User: The target is a nonstructural protein from Microvirus sp., possibly just one domain: MKKLYAIIDTASTLIIGGVHVFAHDAAAIRFFGDLVGDPQTMMGRHPNDHNLLALASLDEETGELLTDGCPSVVVTGAALKASQQQAQEQAERSNG
The starting antibody Fv is: VH: DVHLQESGPGLVKPSQSLSLTCYVTGYSITSDALWTWIRQFPGNKLEWMGYISYKGIVRYNPSLKNRISITRDTSKNQFFLKLNSVTAEDTASYYCAAFILNTQEPKVYWGQGTTLTVSS VL: QIVLTQSPAIMSASPGEKVTLTCSASSTDVDFTVYWYQQKPGSSPKLWIYSTSILASGVPARFSGSGSGTSYSLTISSLEAEDGASYFCHQYENFVWTFGGGTKLEIK

Predicted starting complex, target first:
């Protein structure tokens, strides 16, 4: 079983870029988090305007797409950026 | 705010079926949630039993698949659990819950729970 | 089906201590995410941490979540008396939801 993900622009409500396939949410969050943490990307400059969605699951044996009805929000860019900043601050206190 | 309330018999004999109703107020069960049954055993272990989505899609815990049924009545804004062939191991507190996963932060609302005892 | 193990079942600590609660997956070669719930006696569980590391609204900043692969943790940087509760980890794979057995955190 694999999952299909996309990044949505919350202002336009449109998916930007492509559909990404990962086995679990953690890989998709890591991918999106690298973008949110990179100031050279739109997600890094505007984390409040981007969310990571899980669109569907793909049964790799049958080719069937499975959903519970609509896409779910895995994490918002804002929440992920805030979590990254909090983790960085805590790590600096522990090392410093 | 979503309010959920469980109702059921409290006591069931072995080999019979239990039936529970979740009364939902403050939110339509056809809007955007996973309408979920979770039980908590003596000793506090939690077990997900299954859900019916707002679109009527049903998912079950594989360990219960042969004896569980989850249904709904959208006109009454209620959803239901039926568990067949109960044993003493089914004695637990039963919760209904709403999982709203299409919002910026997941929202999870639980009922207060109802204790069901399986006893001869 | 994934089994989540939280051990020990009961842990004691004093206010001001750093506390780390663990959640281990029985097996998997893939990264997944965990959710954490806090439950006080007589109450329903409350969502505390989602997507492994994101604090739910209203959760104090002394809490954090981390982990990957088979090992996940909830950390309280400086324990307060109000943090005494049972904590459960939770995940899903292929539309199946699994809870850990819980750790009861007792305040000395």
């Amino acid at each position: 079983m694999k999952k299909l993900y996309a990044i949505i622009d919350t202002a336009s409500t449109l998916i930007i870029g492509g559909v990404h396939v990962f086995a679990h949410d953690a890989a998709a969050i890591r991918f999106f988090g690298d973008l949110v943490g990179d100031p050279q990307t739109m997600m890094g400059r505007h984390p409040n305007d981007h969310n990571l969605l899980a669109l569907a699951s793909l049964d790799e044996e049958t080719g069937e797409l499975l959903t519970d009805g609509c896409p779910s929000v895995v994490v918002t860019g804002a929440a992920l950026k805030a979590s990254q900043q909090q983790a960085q601050e805590q790590a600096e206190r522990s090392n410093g | 705010d979503v309010h959920l309330q469980e109702s059921g018999p409290g006591l069931v004999k072995p080999s019979q079926s239990l039936s529970l109703t979740c009364y939902v107020t403050g939110y339509s069960i056809t809007s955007d949630a996973l309408w979920t049954w979770i039980r908590q055993f003596p000793g506090n272990k939690l077990e997900w039993m299954g859900y019916i989505s707002y679109k009527g899609i049903v998912r079950y815990n594989p360990s219960l698949k042969n004896r569980i049924s989850i249904t709904r009545d959208t006109s009454k804004n209620q959803f239901f659990l039926k568990l067949n062939s109960v044993t003493a191991e089914d004695t637990a507190s039963y919760y209904c819950a709403a999982f709203i996963l299409n919002t910026q932060e997941p929202k999870v609302y639980w009922g207060q729970g109802t204790t069901l005892t399986v006893s001869s | 089906q994934i089994v989540l193990t939280q051990s020990p079942a009961i842990m004691s600590a004093s206010p001001g201590e750093k506390v780390t609660l663990t959640c281990s997956a029985s097996s998997t070669d893939v990264d997944f995410t965990v959710y954490w719930y806090q439950q006080k006696p007589g109450s329903s569980p409350k969502l505390w941490i989602y997507s492994t590391s994101i604090l739910a609204s209203g959760v104090p900043a002394r809490f954090s979540g981390s982990g990957s692969g088979t090992s996940y943790s909830l950390t309280i940087s400086s324990l307060e008396a109000e943090d005494g509760a049972s904590y459960f980890c939770h995940q899903y794979e292929n539309f199946v939801w699994t809870f850990g057995g819980g750790t009861k955190l007792e305040i000395k």
How does it sit?

Expert: All structures and binding outcomes here are computed, not measured. H: and L: mark the antibody's heavy and light chains, each numbered sequentially; unprefixed residues are the target's. CDR-H2 surrounds Asp68 in a target loop, while CDR-H3 reaches Cys70, Val73 and Thr76. The light chain covers Met1, His24 and helical residues including Ala26, Arg30 and Leu80. This design is the current lead.

User: H:Tyr54 lies against Gly69 and Cys70, hydrogen-bonding to the latter's backbone, and L:Asn94 touches Met1. Could H:Tyr54Val with L:Asn94Ile give a tighter hold?

Expert: No, a much looser hold is predicted, with no reliable pose. Both substitutions remove polar groups, but their effects cannot be separated.

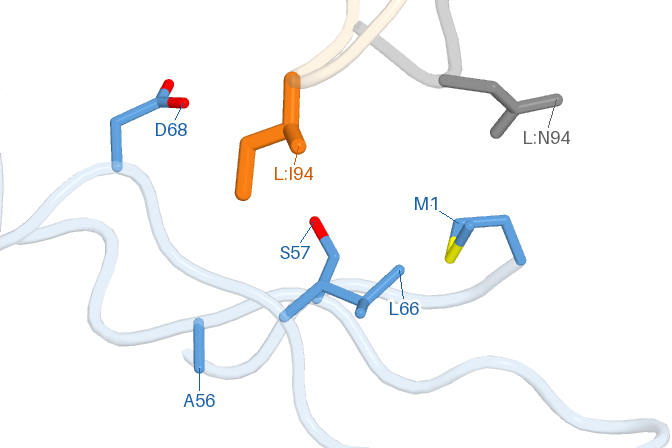
L:Asn94Ile is overlaid on the earlier pose near Met1 and Leu66, with the old side chain gray, the new one orange and target residues blue. In every panel, a dashed line is a polar contact in that particular model; the description keeps to bonds found in a majority of the models.

User: H:Asn102 contacts Cys70, and L:Thr33 rests on Asp25 and Ala26. Which way does binding move with H:Asn102Tyr and L:Thr33Arg?

Expert: Downward: predicted binding deteriorates, and the placement is uncertain. Either larger side chain might crowd its site.

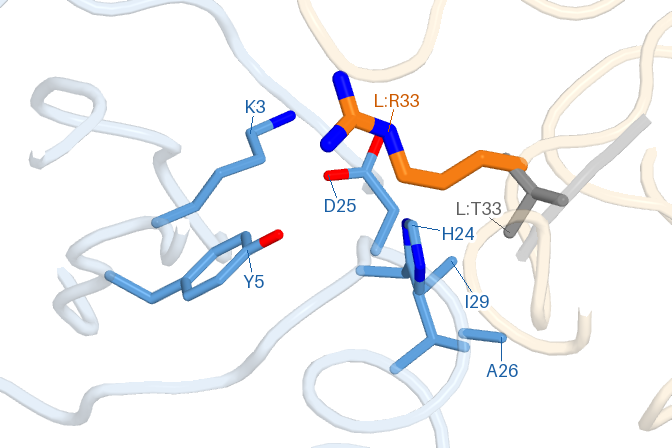
L:Thr33Arg is overlaid on the earlier pose beside Asp25, Ala26 and Ile29.

User: L:Asp31 forms a salt bridge with Arg30, while H:Thr103 grazes Val73 and framework residue L:Tyr50 grazes Ala79. What happens to affinity with H:Thr103Glu, L:Asp31Tyr and L:Tyr50Phe?

Expert: Predicted affinity falls sharply, and no dependable pose emerges. Tyrosine cannot replace the charge pairing with Arg30, which is one plausible cause.

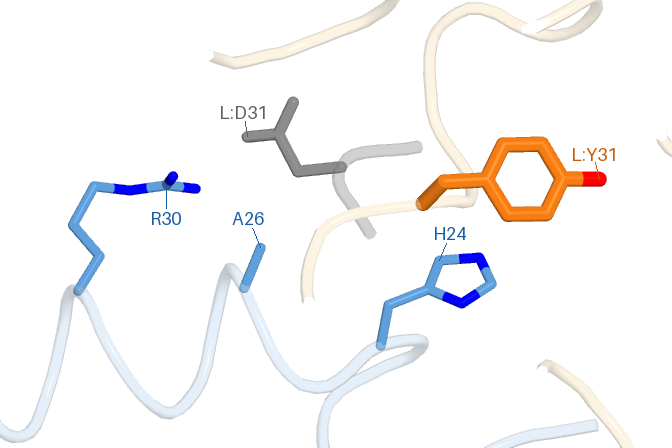
L:Asp31Tyr is overlaid on the earlier pose near His24, Ala26 and Arg30.

User: H:Leu101 makes a backbone-to-backbone hydrogen bond with Val73, and L:Phe32 leans on His24. Does binding rise after H:Leu101Phe, L:Phe32Ser and L:Tyr50Phe?

Expert: No, it is predicted to fall steeply, without a settled pose. Losing the ring against His24 may contribute.

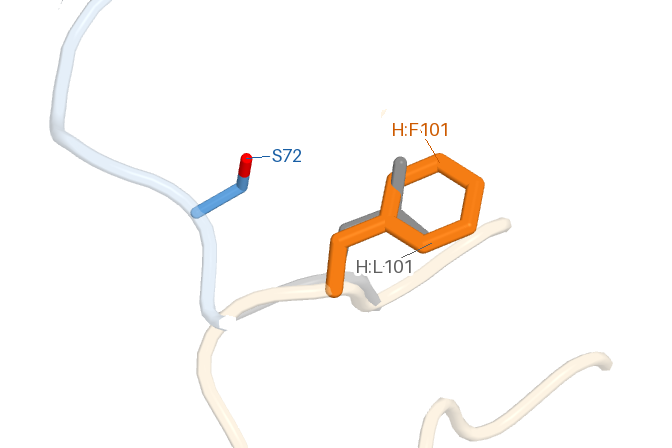
H:Leu101Phe is overlaid on the earlier pose next to Ser72.

User: L:Val30 touches His24, L:Ser51 hydrogen-bonds to the Val74 backbone, and L:Tyr92 has no stable contact. Is binding gained or reduced with L:Val30Leu, L:Ser51Thr and L:Tyr92Arg?

Expert: Neither; predicted binding is about the same, so the current lead stays. L:Thr51 trades the hydrogen bond for contact with Ile29, L:Leu30 only brushes His24, and L:Arg92 finds no partner. L:Ile54 also loses Val75. The new packing may offset these losses.

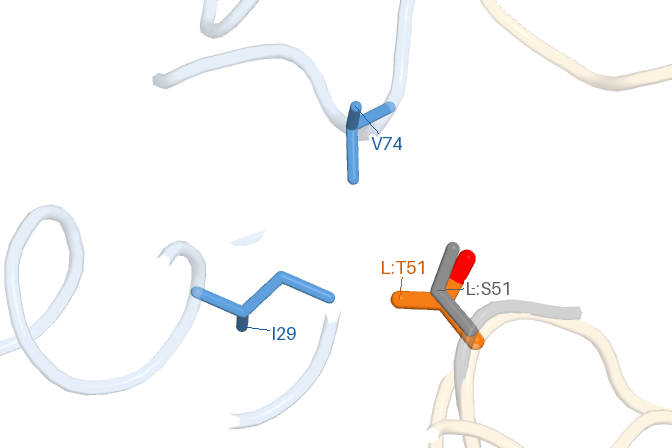
L:Ser51Thr is shown with Ile29 and Val74.

User: H:Gln104 rests on Thr76, and L:Phe32 on His24. Could H:Gln104Ser with L:Phe32Leu tighten the hold?

Expert: No, the modelled hold is far looser and the pose unresolved. Serine may be too short for Thr76, and leucine lacks a flat face for His24.

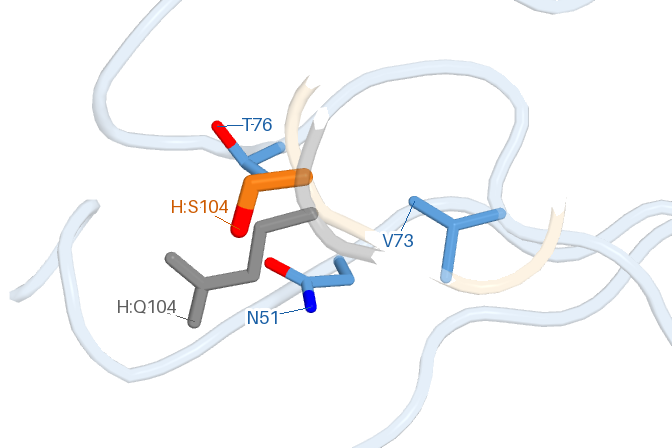
H:Gln104Ser is shown with Asn51, Val73 and Thr76.

User: Suppose H:Gln104Ser comes instead with L:Tyr92Lys, at the position without a contact, and L:Asn94Asp, beside Met1. Which way does binding go?

Expert: Downward in the prediction, again with no trustworthy pose. Two weaker variants share H:Ser104, which casts suspicion on it without isolating it.

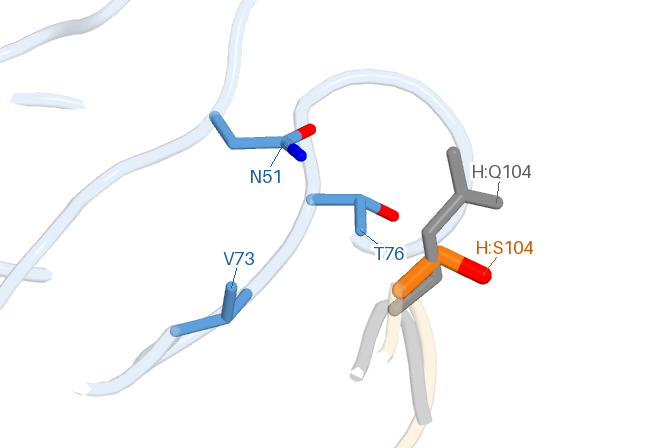
H:Gln104Ser appears in this variant near Asn51, Val73 and Thr76.

User: L:Ile54 nestles against Val75, Ala79 and Leu80, and L:Tyr50 skims Ala79. What happens to affinity with L:Tyr50Phe and L:Ile54Leu?

Expert: Computed affinity drops greatly, leaving the placement unclear. Every variant with L:Tyr50Phe fares much worse, so the hydroxyl may matter, although it is never removed alone.

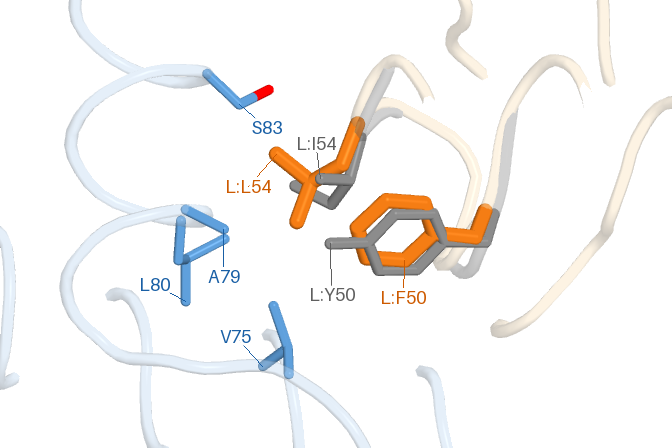
L:Ile54Leu and L:Tyr50Phe are overlaid on the earlier pose near Val75, Ala79 and Leu80.

User: H:Gln104 meets Thr76, and L:Thr33 meets Asp25 and Ala26. Does binding rise after H:Gln104Glu and L:Thr33Val?

Expert: Yes, predicted binding rises, and this becomes the current lead. Both residues keep their partners, so the contacts do not explain the gain. Each substitution preserves shape, and valine's extra methyl group may suit Ala26 better than a hydroxyl.

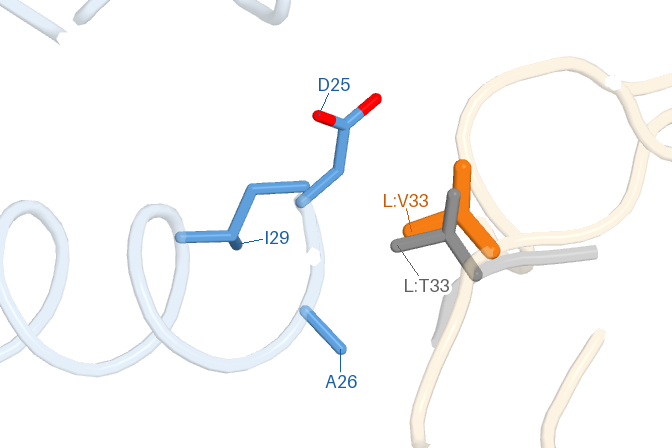
L:Thr33Val is shown with Asp25, Ala26 and Ile29.

User: H:Thr103 and L:Ser53 only skim Val73 and Ser83, respectively, and L:Tyr92 has no partner. Is binding gained or reduced with H:Thr103Ser, L:Ser53Phe and L:Tyr92Lys?

Expert: Gained, by prediction, and all three carry forward. L:Phe53 spans Ile29, Leu80 and Ser83, plausibly covering a hydrophobic patch that serine leaves open. H:Ser103 still skims Val73, and L:Lys92 makes no steady contact. Elsewhere, H:Glu104 gains a hydrogen bond to Asn51, and H:Leu101 takes over Cys70 from H:Asn102 but loses its Val73 bond. H:Ser53 stops packing against Asp68.

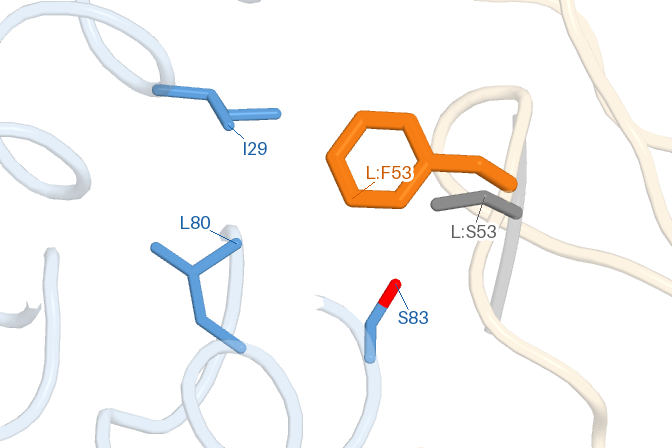
L:Ser53Phe is shown with Ile29, Leu80 and Ser83.

User: H:Tyr54 now hydrogen-bonds to the Gly69 backbone and lies against Gly69 and Cys70. H:Phe99 and H:Ile100 have no lasting target contacts. Could H:Tyr54Asn, H:Phe99Tyr and H:Ile100Pro give a tighter hold?

Expert: Yes, a tighter hold is expected, making this the current lead. H:Asn54 merely brushes Asp68 and Cys70, and the other two still lack contacts. However, H:Leu101 regains its Val73 bond and adds Ser72, and H:Ser53 packs against Asp68 again. L:Ser51 loses its Val74 bond, and L:Ile54 loses Ala79. Proline may steady CDR-H3 against the target strand, though its share is unknown.

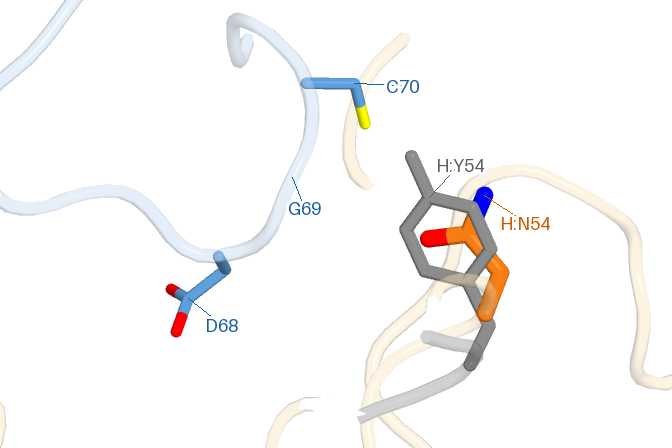
H:Tyr54Asn is shown with Asp68, Gly69 and Cys70.

User: H:Leu101 now touches Cys70 and Ser72 besides bonding to Val73, and L:Phe32 still covers His24. Which way does binding move with H:Leu101Ile and L:Phe32Val?

Expert: Downward: modelled binding weakens. H:Ile101 keeps Cys70 and the backbone bond but loses Ser72. L:Val32 leaves His24 and only grazes Ala26. That reduced packing probably outweighs L:Ile54 recovering Ala79.

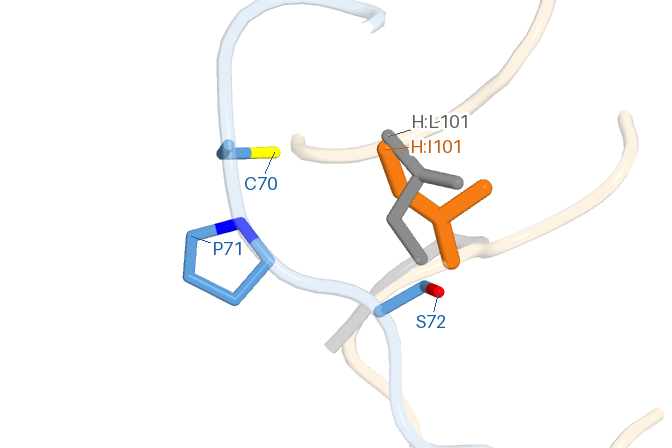
H:Leu101Ile is shown with Cys70, Pro71 and Ser72.

User: L:Phe53 covers Ile29, Leu80 and Ser83, and L:Asn94 touches Met1. What happens to affinity with L:Phe53Ile and L:Asn94Asp?

Expert: Predicted affinity falls. L:Asp94 retains Met1 and L:Ile54 regains Ala79, but L:Ile53 misses Ile29 and hardly reaches Leu80 or Ser83. This patch seems to need the ring's reach as well as hydrophobicity.

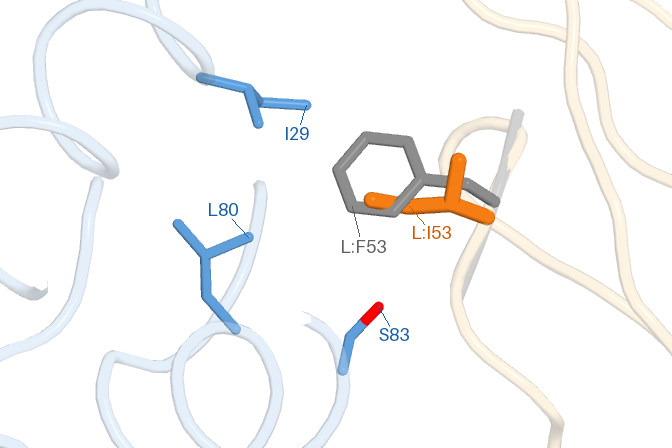
L:Phe53Ile is shown with Ile29, Leu80 and Ser83.

User: H:Lys55 lies against Gly69, L:Phe53 fills that patch, and L:Leu55 brushes Gln86. Does binding rise after H:Lys55Pro, L:Phe53Gly and L:Leu55Tyr?

Expert: No, computed binding falls. H:Pro55 keeps Gly69, but L:Gly53 only skims Ser83, L:Tyr55 has no stable partner, and L:Ile54 loses Val75. Uncovering Ile29 and Leu80 is a likely cost.

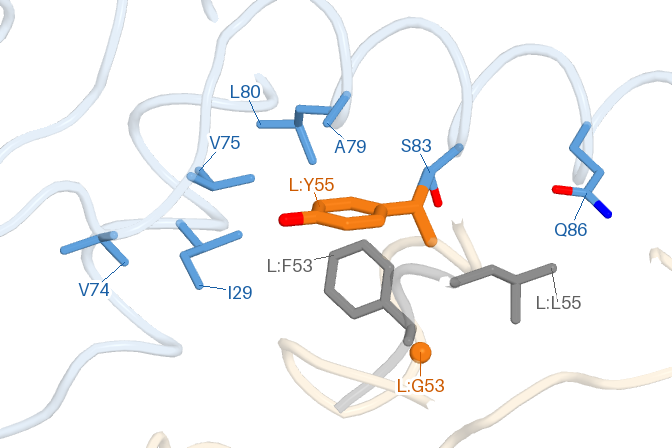
L:Phe53Gly and L:Leu55Tyr are shown with Ile29, Leu80, Ser83 and Gln86.

User: H:Glu104 hydrogen-bonds to Asn51 and rests on Thr76. L:Tyr35 grazes Asp25, and L:Tyr50 grazes Val75 and Ala79. Is binding gained or reduced with H:Glu104Arg, L:Tyr35Pro and L:Tyr50Trp?

Expert: Greatly reduced, according to the prediction. H:Arg104 loses the Asn51 bond and only brushes Thr10 and Thr76, while L:Pro35 makes no lasting contact. L:Trp50 packs against Val75, which L:Ile54 loses. Arginine probably cannot stand in for a hydrogen-bond acceptor, and proline may distort the light chain.

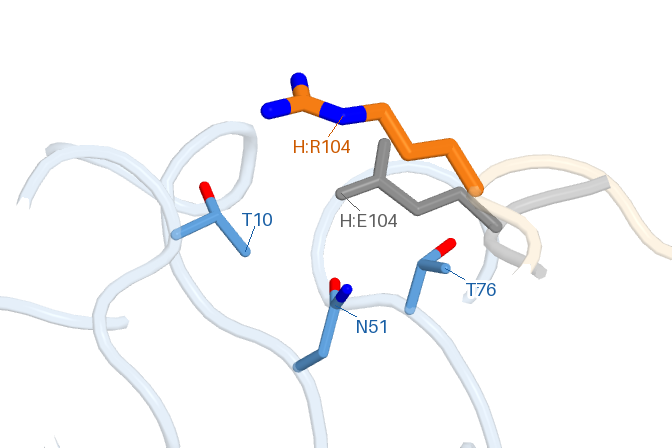
H:Glu104Arg is shown with Thr10, Asn51 and Thr76.

User: Which design is best overall?

Expert: It carries H:Tyr54Asn, H:Phe99Tyr, H:Ile100Pro, H:Thr103Ser, H:Gln104Glu, L:Thr33Val, L:Ser53Phe and L:Tyr92Lys. It is predicted to bind far better than the start, with a confidently modelled interface.

Its sequence is: VH: DVHLQESGPGLVKPSQSLSLTCYVTGYSITSDALWTWIRQFPGNKLEWMGYISNKGIVRYNPSLKNRISITRDTSKNQFFLKLNSVTAEDTASYYCAAYPLNSEEPKVYWGQGTTLTVSS VL: QIVLTQSPAIMSASPGEKVTLTCSASSTDVDFVVYWYQQKPGSSPKLWIYSTFILASGVPARFSGSGSGTSYSLTISSLEAEDGASYFCHQKENFVWTFGGGTKLEIK

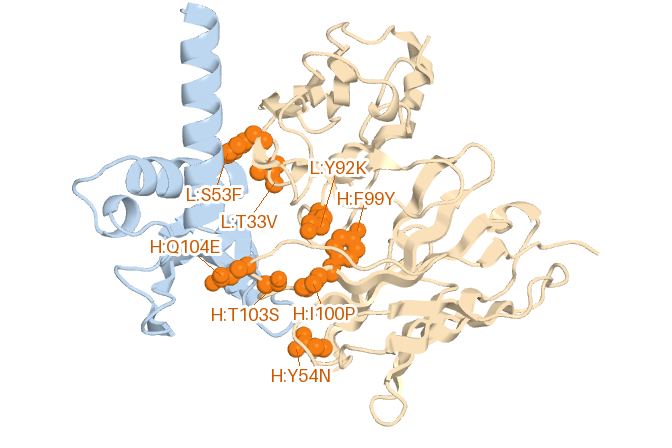
The final complex shows the target in pale blue and the binder in pale orange, with side chains that differ from the start as orange spheres.

User: What does this target want from a binder?

Expert: The predictions favor enclosing Asp68 with a salt bridge from H:Arg59, hydrogen bonds from H:Tyr51 and H:Ser53, and packing from H:Leu34, H:Ile57 and L:Phe95, although no variant alters these. In CDR-H3, they favor H:Leu101 lying along Cys70 and Ser72 with its backbone bonded to Val73, and an acceptor with the reach of H:Glu104 for Asn51.

On the light chain, they favor an acid at L:Asp31 facing Arg30, a ring at L:Phe32 against His24, compact L:Val33 over Ala26, and a large aromatic at L:Phe53 across Ile29 and Leu80.

They disfavor shrinking either ring, removing that acid, replacing L:Tyr50, putting arginine at L:33, or putting serine or arginine at H:104. Because every variant combines substitutions, each single-position preference remains an inference.